The surface this antibody Fv covers is almost entirely helical, with a hydrophobic patch bordered by charged and polar side chains. It belongs to a regulatory protein from an unclassified Caudoviricetes phage. All structures and outcomes here are computed, and none has been tested experimentally.

Target: MPRLAKSKEDKQRQSLVDAIDLYMIGKIRSGADSRTAARSLGIPYSTLNKRRQNPGSFTLREIQFIANVLNVSVPSLLGEKD

Starting Fv: VH: EVQLVESGGGLIQPGGSLRLSCVVSGFTSSIYVISWIRQAPGKGLEWVSVIFDLGDTKYADSVKGRFTISRDSSQNTLYLQMNSLRAEDTAVYYCARDVFLFDAWGQGTLVTVSS VL: DIQMTQSPSPLSASVGDRVTITCQASQDDDLSVNWYQQKPGKAPKLLIHDTDSLEAGVPSRFSGSGSGTDFTFTISSLQPEDIATYYCQQDDTSPRTFGGGTKVEIK

Predicted starting complex, target first:
Amino acid sequence: MPRLAKSKEDKQRQSLVDAIDLYMIGKIRSGADSRTAARSLGIPYSTLNKRRQNPGSFTLREIQFIANVLNVSVPSLLGEKD
Amino acid sequence: EVQLVESGGGLIQPGGSLRLSCVVSGFTSSIYVISWIRQAPGKGLEWVSVIFDLGDTKYADSVKGRFTISRDSSQNTLYLQMNSLRAEDTAVYYCARDVFLFDAWGQGTLVTVSS
Amino acid sequence: DIQMTQSPSPLSASVGDRVTITCQASQDDDLSVNWYQQKPGKAPKLLIHDTDSLEAGVPSRFSGSGSGTDFTFTISSLQPEDIATYYCQQDDTSPRTFGGGTKVEIK
């Protein structure tokens, strides 16, 4: 089924995953292993992978910590205007 | 559905050149990292090269200086330019998504380097 | 580079058998290991990441464990569809090296 329109929740989830992936790619590019990169986001590596596959499962605490590490607001992390 | 499709494999003589393509589709993110991984007949898997989201690259020592990974401006197609080919480069070449796991793979394209 | 040595290879077992594959790293660098399944003529499929974490949709009969230099992949009850070659891969330092593979066959 084509994705011709996304719900607000789908867009928020994709924005969160995109922000995480960009951060992880940056860390790996600079020489960090995957476990170390995930730990810098405050989440064990295997947990981060599970969360990424189902982004609605991120806890508020996890989202707040990630936003703080990325130095953005939580609304901005979710693709909203601040 | 994430899909990666390799093409451009074939038979080439030692010293020759070949360019492989990897067409990607179904990614929900505009940010992706792709690696080339090869498998010699009857042998195991060997990572070859990666291109990151900003266009920077890394190579295995066995191919450094001979292979070049690149991406077109659309970022939907990746290339592996293989120069100065040797018999030991004979392999099935896969492209694979590589955010931090090789979690999506193409079906591969065979490169045979033989006199 | 960290070398990964897999054993046994090949491995023959009966349906329902417990199958164990080991993977040994040449250096103890606080590694984690991923496990891939490759069926003949197909691309590898990731089954387990971070030593013991199953990917979504992977049957619970598959498991992984290990630390230091010694890692284990187990199929608790071998099924006919599990005929494949299994690869470990260290996920610590570049290049991310693979083991040589273990071909699992039904006898």

Numbering runs sequentially along each chain. Binder residues carry VH or VL; unprefixed residues are the target's. Each variant is built on, and compared with, the incumbent, the best design so far.

## Variant 1

We begin with VH p.Phe100Leu + VL p.Asp29Leu. The CDR-H3 phenylalanine lies against Met24, Ile28, Tyr45, Asn49 and Arg52; the aspartate has no stable partner. The predicted verdict is beneficial, and both mutations are carried forward.

VH Leu100 retains Met24, Arg52 and a backbone hydrogen bond to Tyr45, while VL Leu29 grazes Arg35. VH Phe52 and VH Lys58 now reach Ile28, so the smaller side chain may let neighbours settle in, although salt bridges to Arg29 and Arg35 are lost.

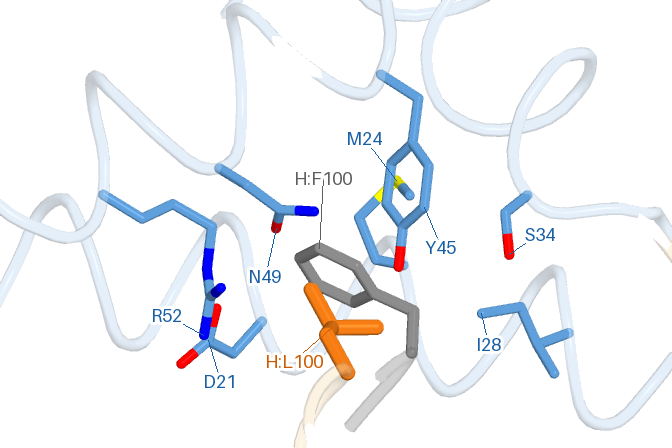
VH p.Phe100Leu near Met24, Tyr45 and Arg52, with the old side chain gray, the new orange and target residues blue. These views use one predicted model apiece and draw its polar contacts as dashes; a bond that most other predictions lack is treated as absent in the text.

## Variant 2

In VL p.Val33Ile + p.Ser53Tyr, the valine makes no lasting target contact and the serine touches Lys50. When the pair is modelled, the complex is stabilized, giving a new incumbent.

VL Tyr53 spans Lys50 and Gln53, plausibly by laying its ring along their methylene groups. VL Ile33 stays off the target, though it could contribute indirectly.

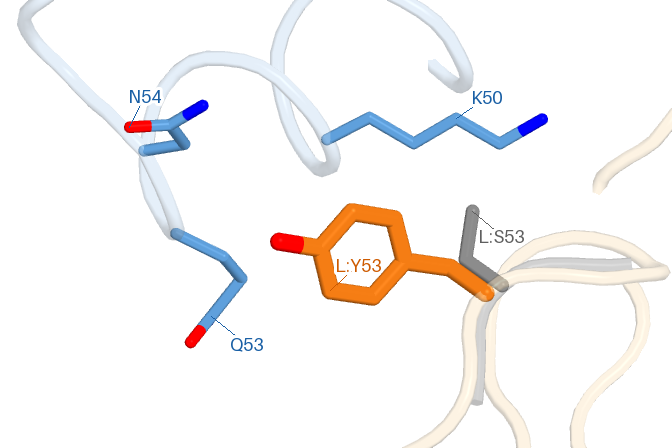
VL p.Ser53Tyr beside Lys50 and Gln53.

## Variant 3

VH p.Lys58Thr + VL p.Tyr53Trp replaces that tyrosine, along with a lysine that rests on Arg29 and hydrogen-bonds to the Ile28 backbone. Here predicted binding suffers badly.

VH Thr58 seems too short to reach the target, and VL Trp53 keeps Lys50 but loses Gln53. Either loss could be responsible.

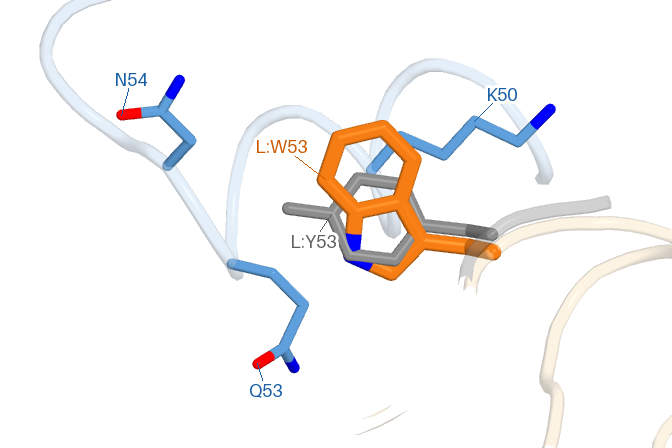
VL p.Tyr53Trp beside Lys50 and Gln53.

## Variant 4

VL p.His49Gln + p.Asp92Glu alters a framework histidine lying against Asn49 and Lys50, and an aspartate now paired with Arg35. With these in place, the Fv is expected to bind much more loosely.

VL Gln49 trades those partners for a hydrogen bond to Gln53. VL Glu92 keeps the salt bridge and gains a backbone bond to Ser34, but approaches Asp33. Repulsion there, with lost packing, may outweigh the new bonds.

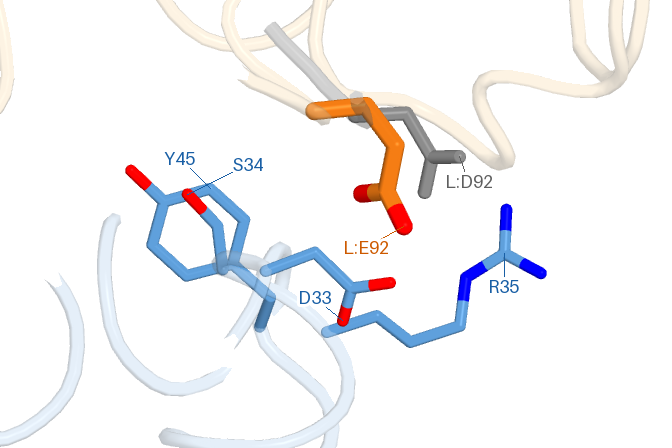
VL p.Asp92Glu among Asp33, Ser34 and Arg35.

## Variant 5

VH p.Tyr32Leu + p.Leu100Phe changes a tyrosine with no steady target contact and the leucine against Met24 and Arg52. After this, the modelled Fv holds on more loosely than the incumbent.

VH Phe100 additionally touches Asp21, Ile25 and Ile28, but VH Val33 loses Ile25, VH Phe52 loses Ile28, and VH Val99 loses its backbone bond to Arg52. The ring may crowd its neighbours, consistent with variant 1, though neither comparison isolates it.

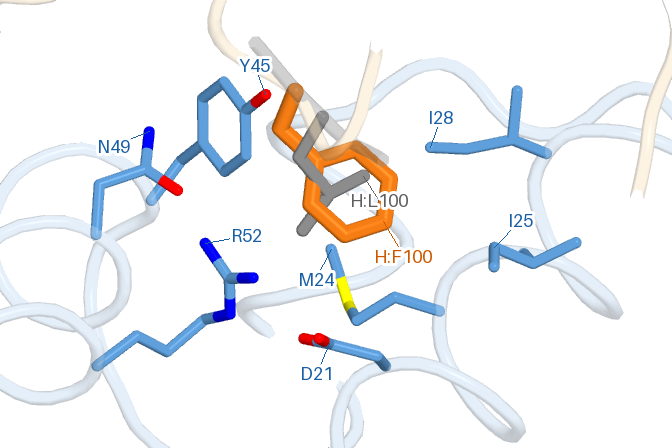
VH p.Leu100Phe among Met24, Ile25, Ile28 and Arg52.

## Variant 6

VH p.Phe52Trp + VL p.Asp92Trp replaces the ring over Ile25, Ile28 and Arg29, and the aspartate bridging to Arg35. The predicted effect is far weaker binding.

No reliable pose emerges, so there are no contacts to interpret. Excess bulk and the lost charge are both candidates.

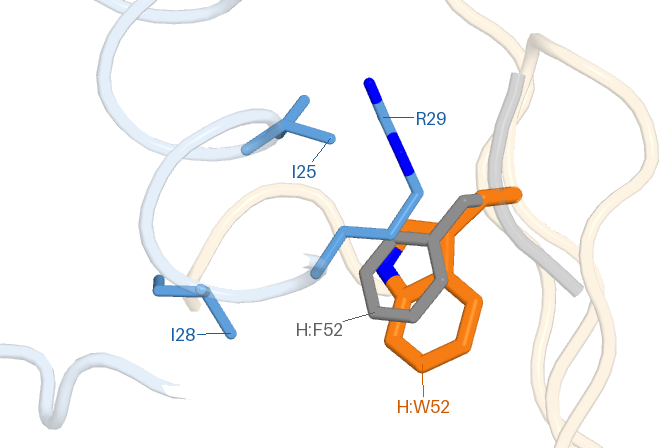
VH p.Phe52Trp with Ile25, Ile28 and Arg29.

## Variant 7

In VH p.Leu54Gln + VL p.Ser32Leu, the original leucine leans on Arg29 and the serine just brushes Tyr45. The computed verdict is detrimental.

VH Gln54 still meets Arg29, and VL Leu32 reaches Arg35, Tyr45 and Ser46. However, VL Asp28 loses its salt bridge to Arg35 and VL Asp91 its packing on Tyr45, suggesting that the added bulk displaces useful partners.

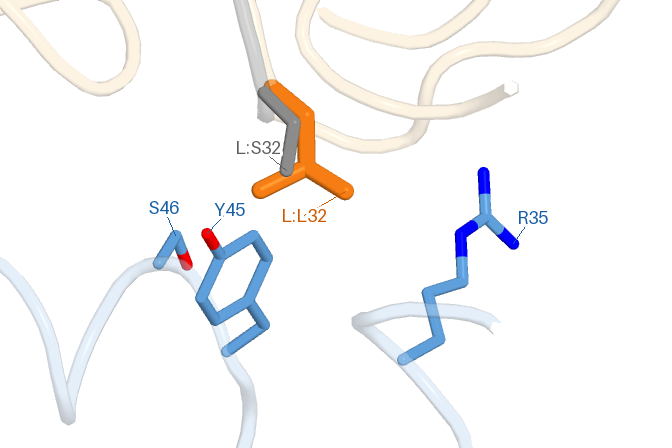
VL p.Ser32Leu among Arg35, Tyr45 and Ser46.

## Variant 8

Next comes VH p.Ile31Leu + VH p.Phe52Tyr + VL p.Asp91Asn. The isoleucine touches Asp18, Asp21 and Leu22; the phenylalanine covers Ile25, Ile28 and Arg29; the aspartate hydrogen-bonds to Tyr45. In the model the complex is stabilized, and this becomes the incumbent.

VH Leu31 exchanges Asp18 for Ile25, which VH Val99 also gains. VH Tyr52 keeps Ile28 and Arg29, while VL Asn91 only skims Ser34, Tyr45 and Asn49. Better burial of Ile25 may offset the hydrogen bonds lost, but no single mutation can take the credit.

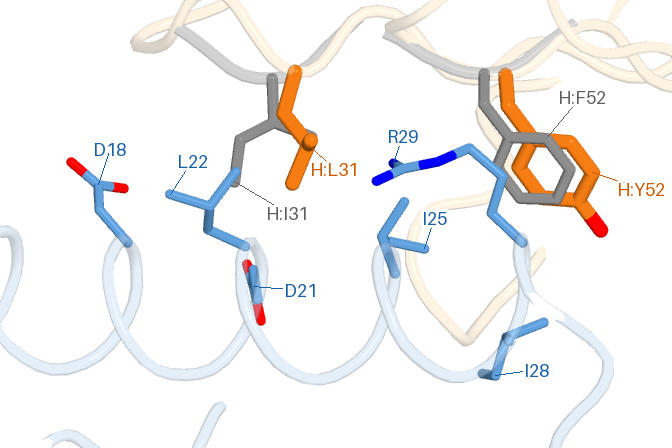
VH p.Ile31Leu + p.Phe52Tyr along Asp21, Leu22, Ile25, Ile28 and Arg29.

## Variant 9

VH p.Asp53Trp + p.Leu101Glu replaces an aspartate salt-bridged to Arg29 and a leucine in light contact with Asn49, Arg52 and Gln53. Predicted binding suffers severely.

The variant cannot be placed with confidence. Swapping the arginine's counter-charge for an indole could be costly, as could putting a charge at the base of CDR-H3.

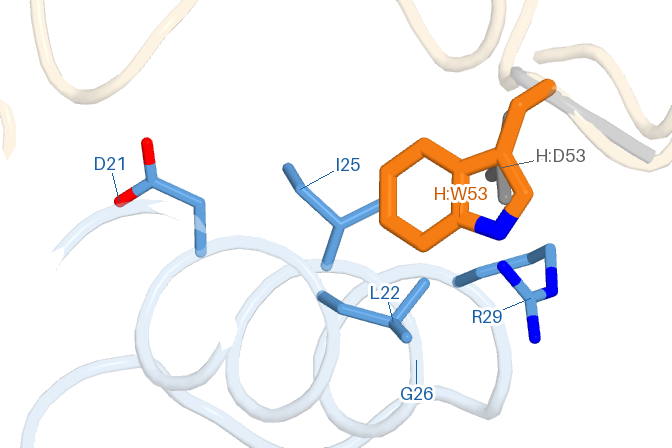
VH p.Asp53Trp, laid onto the incumbent's pose, near Ile25, Gly26 and Arg29.

## Variant 10

In VL p.Asp50Thr + p.Asn91Leu, the aspartate sits against Ser46, Asn49 and Lys50, with a backbone hydrogen bond to the lysine; the asparagine skims Ser34, Tyr45 and Asn49. So changed, the Fv is predicted to bind far more loosely.

Again the pose is uncertain. Both mutations reduce polarity, which may suit this polar stretch poorly.

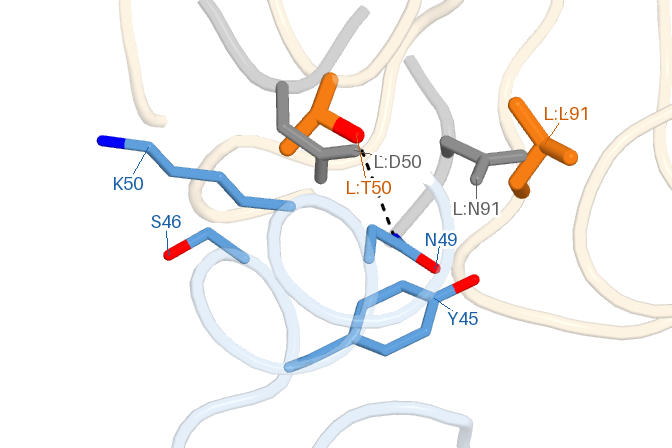
VL p.Asp50Thr + p.Asn91Leu with Tyr45, Ser46, Asn49 and Lys50.

## Variant 11

VH p.Leu31Ile + VL p.Leu31Ile makes the same swap in both chains. The VH leucine covers Asp21, Leu22 and Ile25, and the VL leucine touches Ser46. The modelled grip is much looser than the incumbent's.

VL Ile31 keeps Ser46, but VH Ile31 shifts to Asp18 and Leu22. VH Val99 loses Ile25 and its Arg52 bond, and VH Tyr52 moves from Ile28 to Ile25. As variant 8 hinted, leucine's branching may fit VH position 31 better.

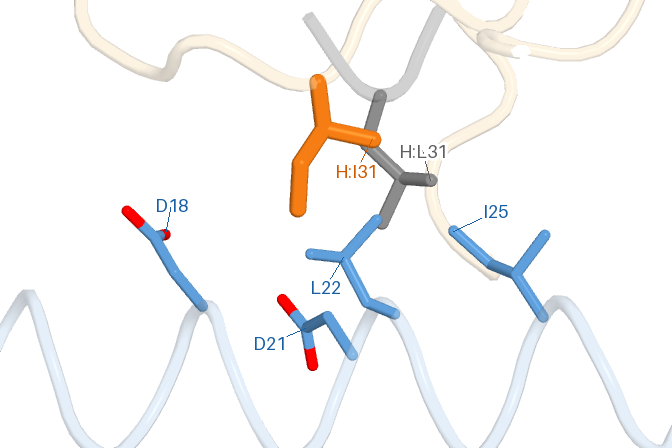
VH p.Leu31Ile near Asp18, Asp21, Leu22 and Ile25.

## Variant 12

VH p.Thr28Tyr + VL p.Ser32Asp + VL p.Tyr53Asn changes a threonine grazing Gln14, a serine grazing Tyr45, and the tyrosine across Lys50 and Gln53. Binding is expected to become much weaker.

VH Tyr28 and VL Asp32 press more closely on Gln14 and Tyr45 respectively, but VL Asn53 reaches only Lys50. VH Leu31 and VH Val99 also leave Ile25, so peripheral gains apparently fail to cover lost packing.

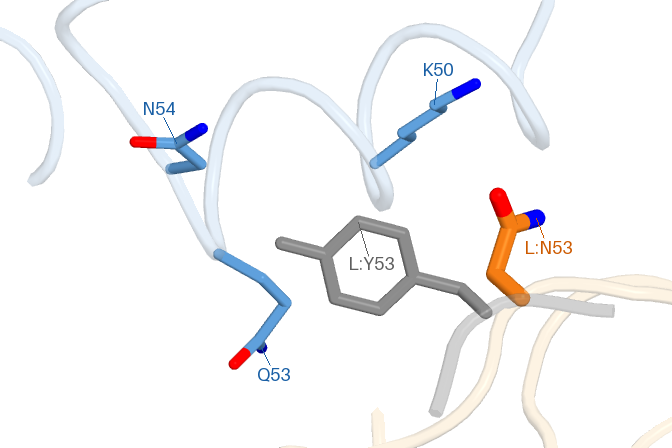
VL p.Tyr53Asn beside Lys50 and Gln53.

## Variant 13

VH p.Tyr52Met + VH p.Leu54Phe + VL p.Tyr53Pro replaces the tyrosine on Ile28 and Arg29, the leucine on Arg29, and the tyrosine on Lys50 and Gln53. The predicted verdict is strongly detrimental.

No dependable pose is found. Both tyrosine rings are gone and proline may distort CDR-L2, but the cause remains unresolved.

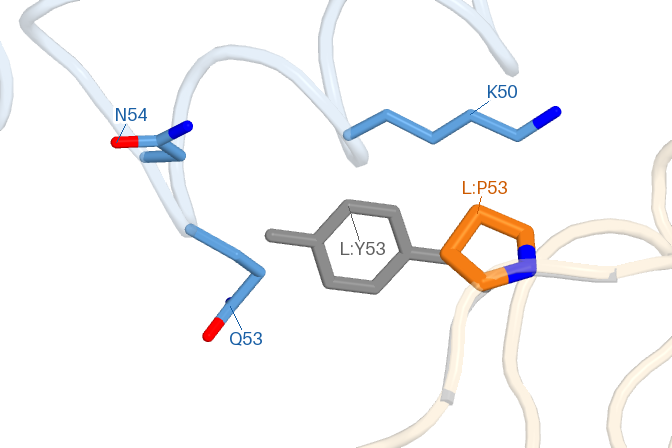
VL p.Tyr53Pro, laid onto the incumbent's pose, near Lys50 and Gln53.

## Variant 14

In VH p.Asp56Val + p.Val99His, the aspartate rests against Arg29, while the original valine contacts Asp21 and Ile25 and bonds through its backbone to Arg52. The modelled complex is greatly destabilized.

VH Val56 still touches Arg29, now without a complementary charge. VH His99 keeps only the backbone bond, and VL Asp50 lets go of Lys50. The imidazole probably fits poorly where valine nestles.

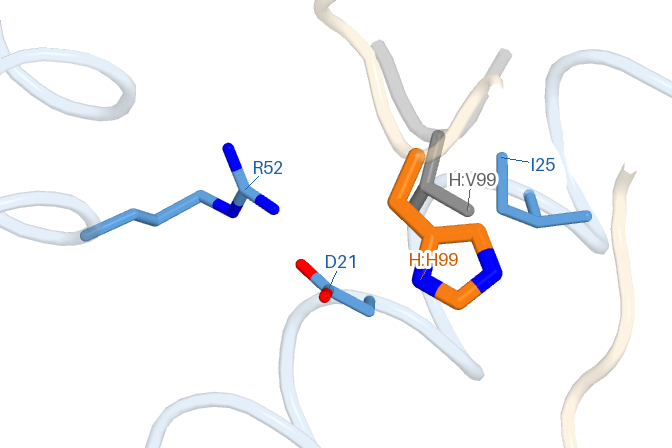
VH p.Val99His among Asp21, Ile25 and Arg52.

## Variant 15

VH p.Val99Phe + VL p.Tyr53Ser changes the same valine, together with the tyrosine over Lys50 and Gln53. Predicted binding falls sharply.

VH Phe99 keeps Ile25 and the Arg52 bond but loses Asp21, and VH Tyr52 leaves Ile28. VL Ser53 touches only Lys50. An oversized ring at one site and a missing ring at the other could both contribute.

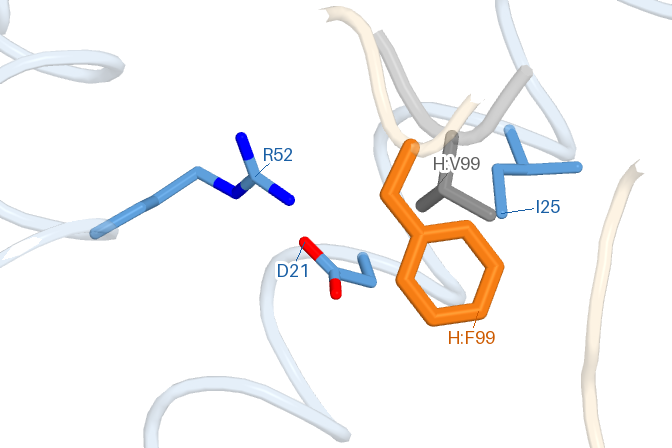
VH p.Val99Phe among Asp21, Ile25 and Arg52.

## What the target wants

Variant 8 is the best design overall, predicted to bind far better than the start and with a confidently modelled interface. It carries VH p.Ile31Leu + p.Phe52Tyr + p.Phe100Leu and VL p.Asp29Leu + p.Val33Ile + p.Ser53Tyr + p.Asp91Asn.

Final Fv: VH: EVQLVESGGGLIQPGGSLRLSCVVSGFTSSLYVISWIRQAPGKGLEWVSVIYDLGDTKYADSVKGRFTISRDSSQNTLYLQMNSLRAEDTAVYYCARDVLLFDAWGQGTLVTVSS VL: DIQMTQSPSPLSASVGDRVTITCQASQDLDLSINWYQQKPGKAPKLLIHDTDYLEAGVPSRFSGSGSGTDFTFTISSLQPEDIATYYCQQNDTSPRTFGGGTKVEIK

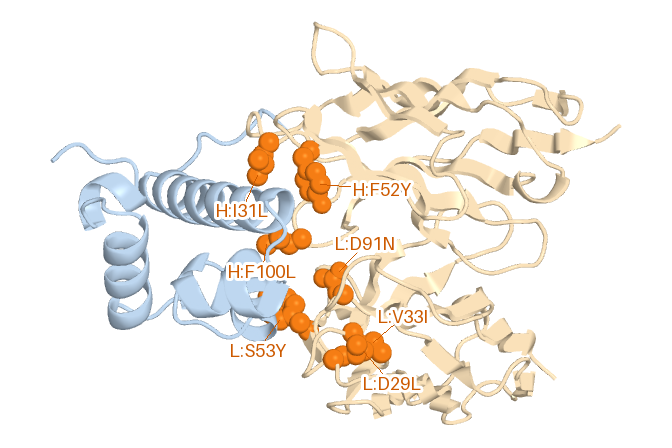
The final complex, target pale blue and binder pale orange, with side chains that differ from the start as orange spheres.

Because mutations always came in groups, preferences at individual positions are inferences. Over Leu22, Met24 and Ile25, the predictions favor modest aliphatic side chains: VH Leu31, VH Val33, VH Val99 and VH Leu100. They favor tyrosine at VH 52, against Ile28 and Arg29, and at VL 53, across Lys50 and Gln53.

At the basic rim they favor carboxylates: VH Asp53 for Arg29, VL Asp28 and VL Asp92 for Arg35, and VL Asp52 for Lys50. Polar VL His49 and VL Asp50 suit the surface around Asn49.

The predictions argue against rings at VH 99 and VH 100, tryptophan at the positions tried, and extending an acid toward Asp33. They also disfavor extra contacts that come at the expense of neighbouring residues' packing on Ile25 and Ile28.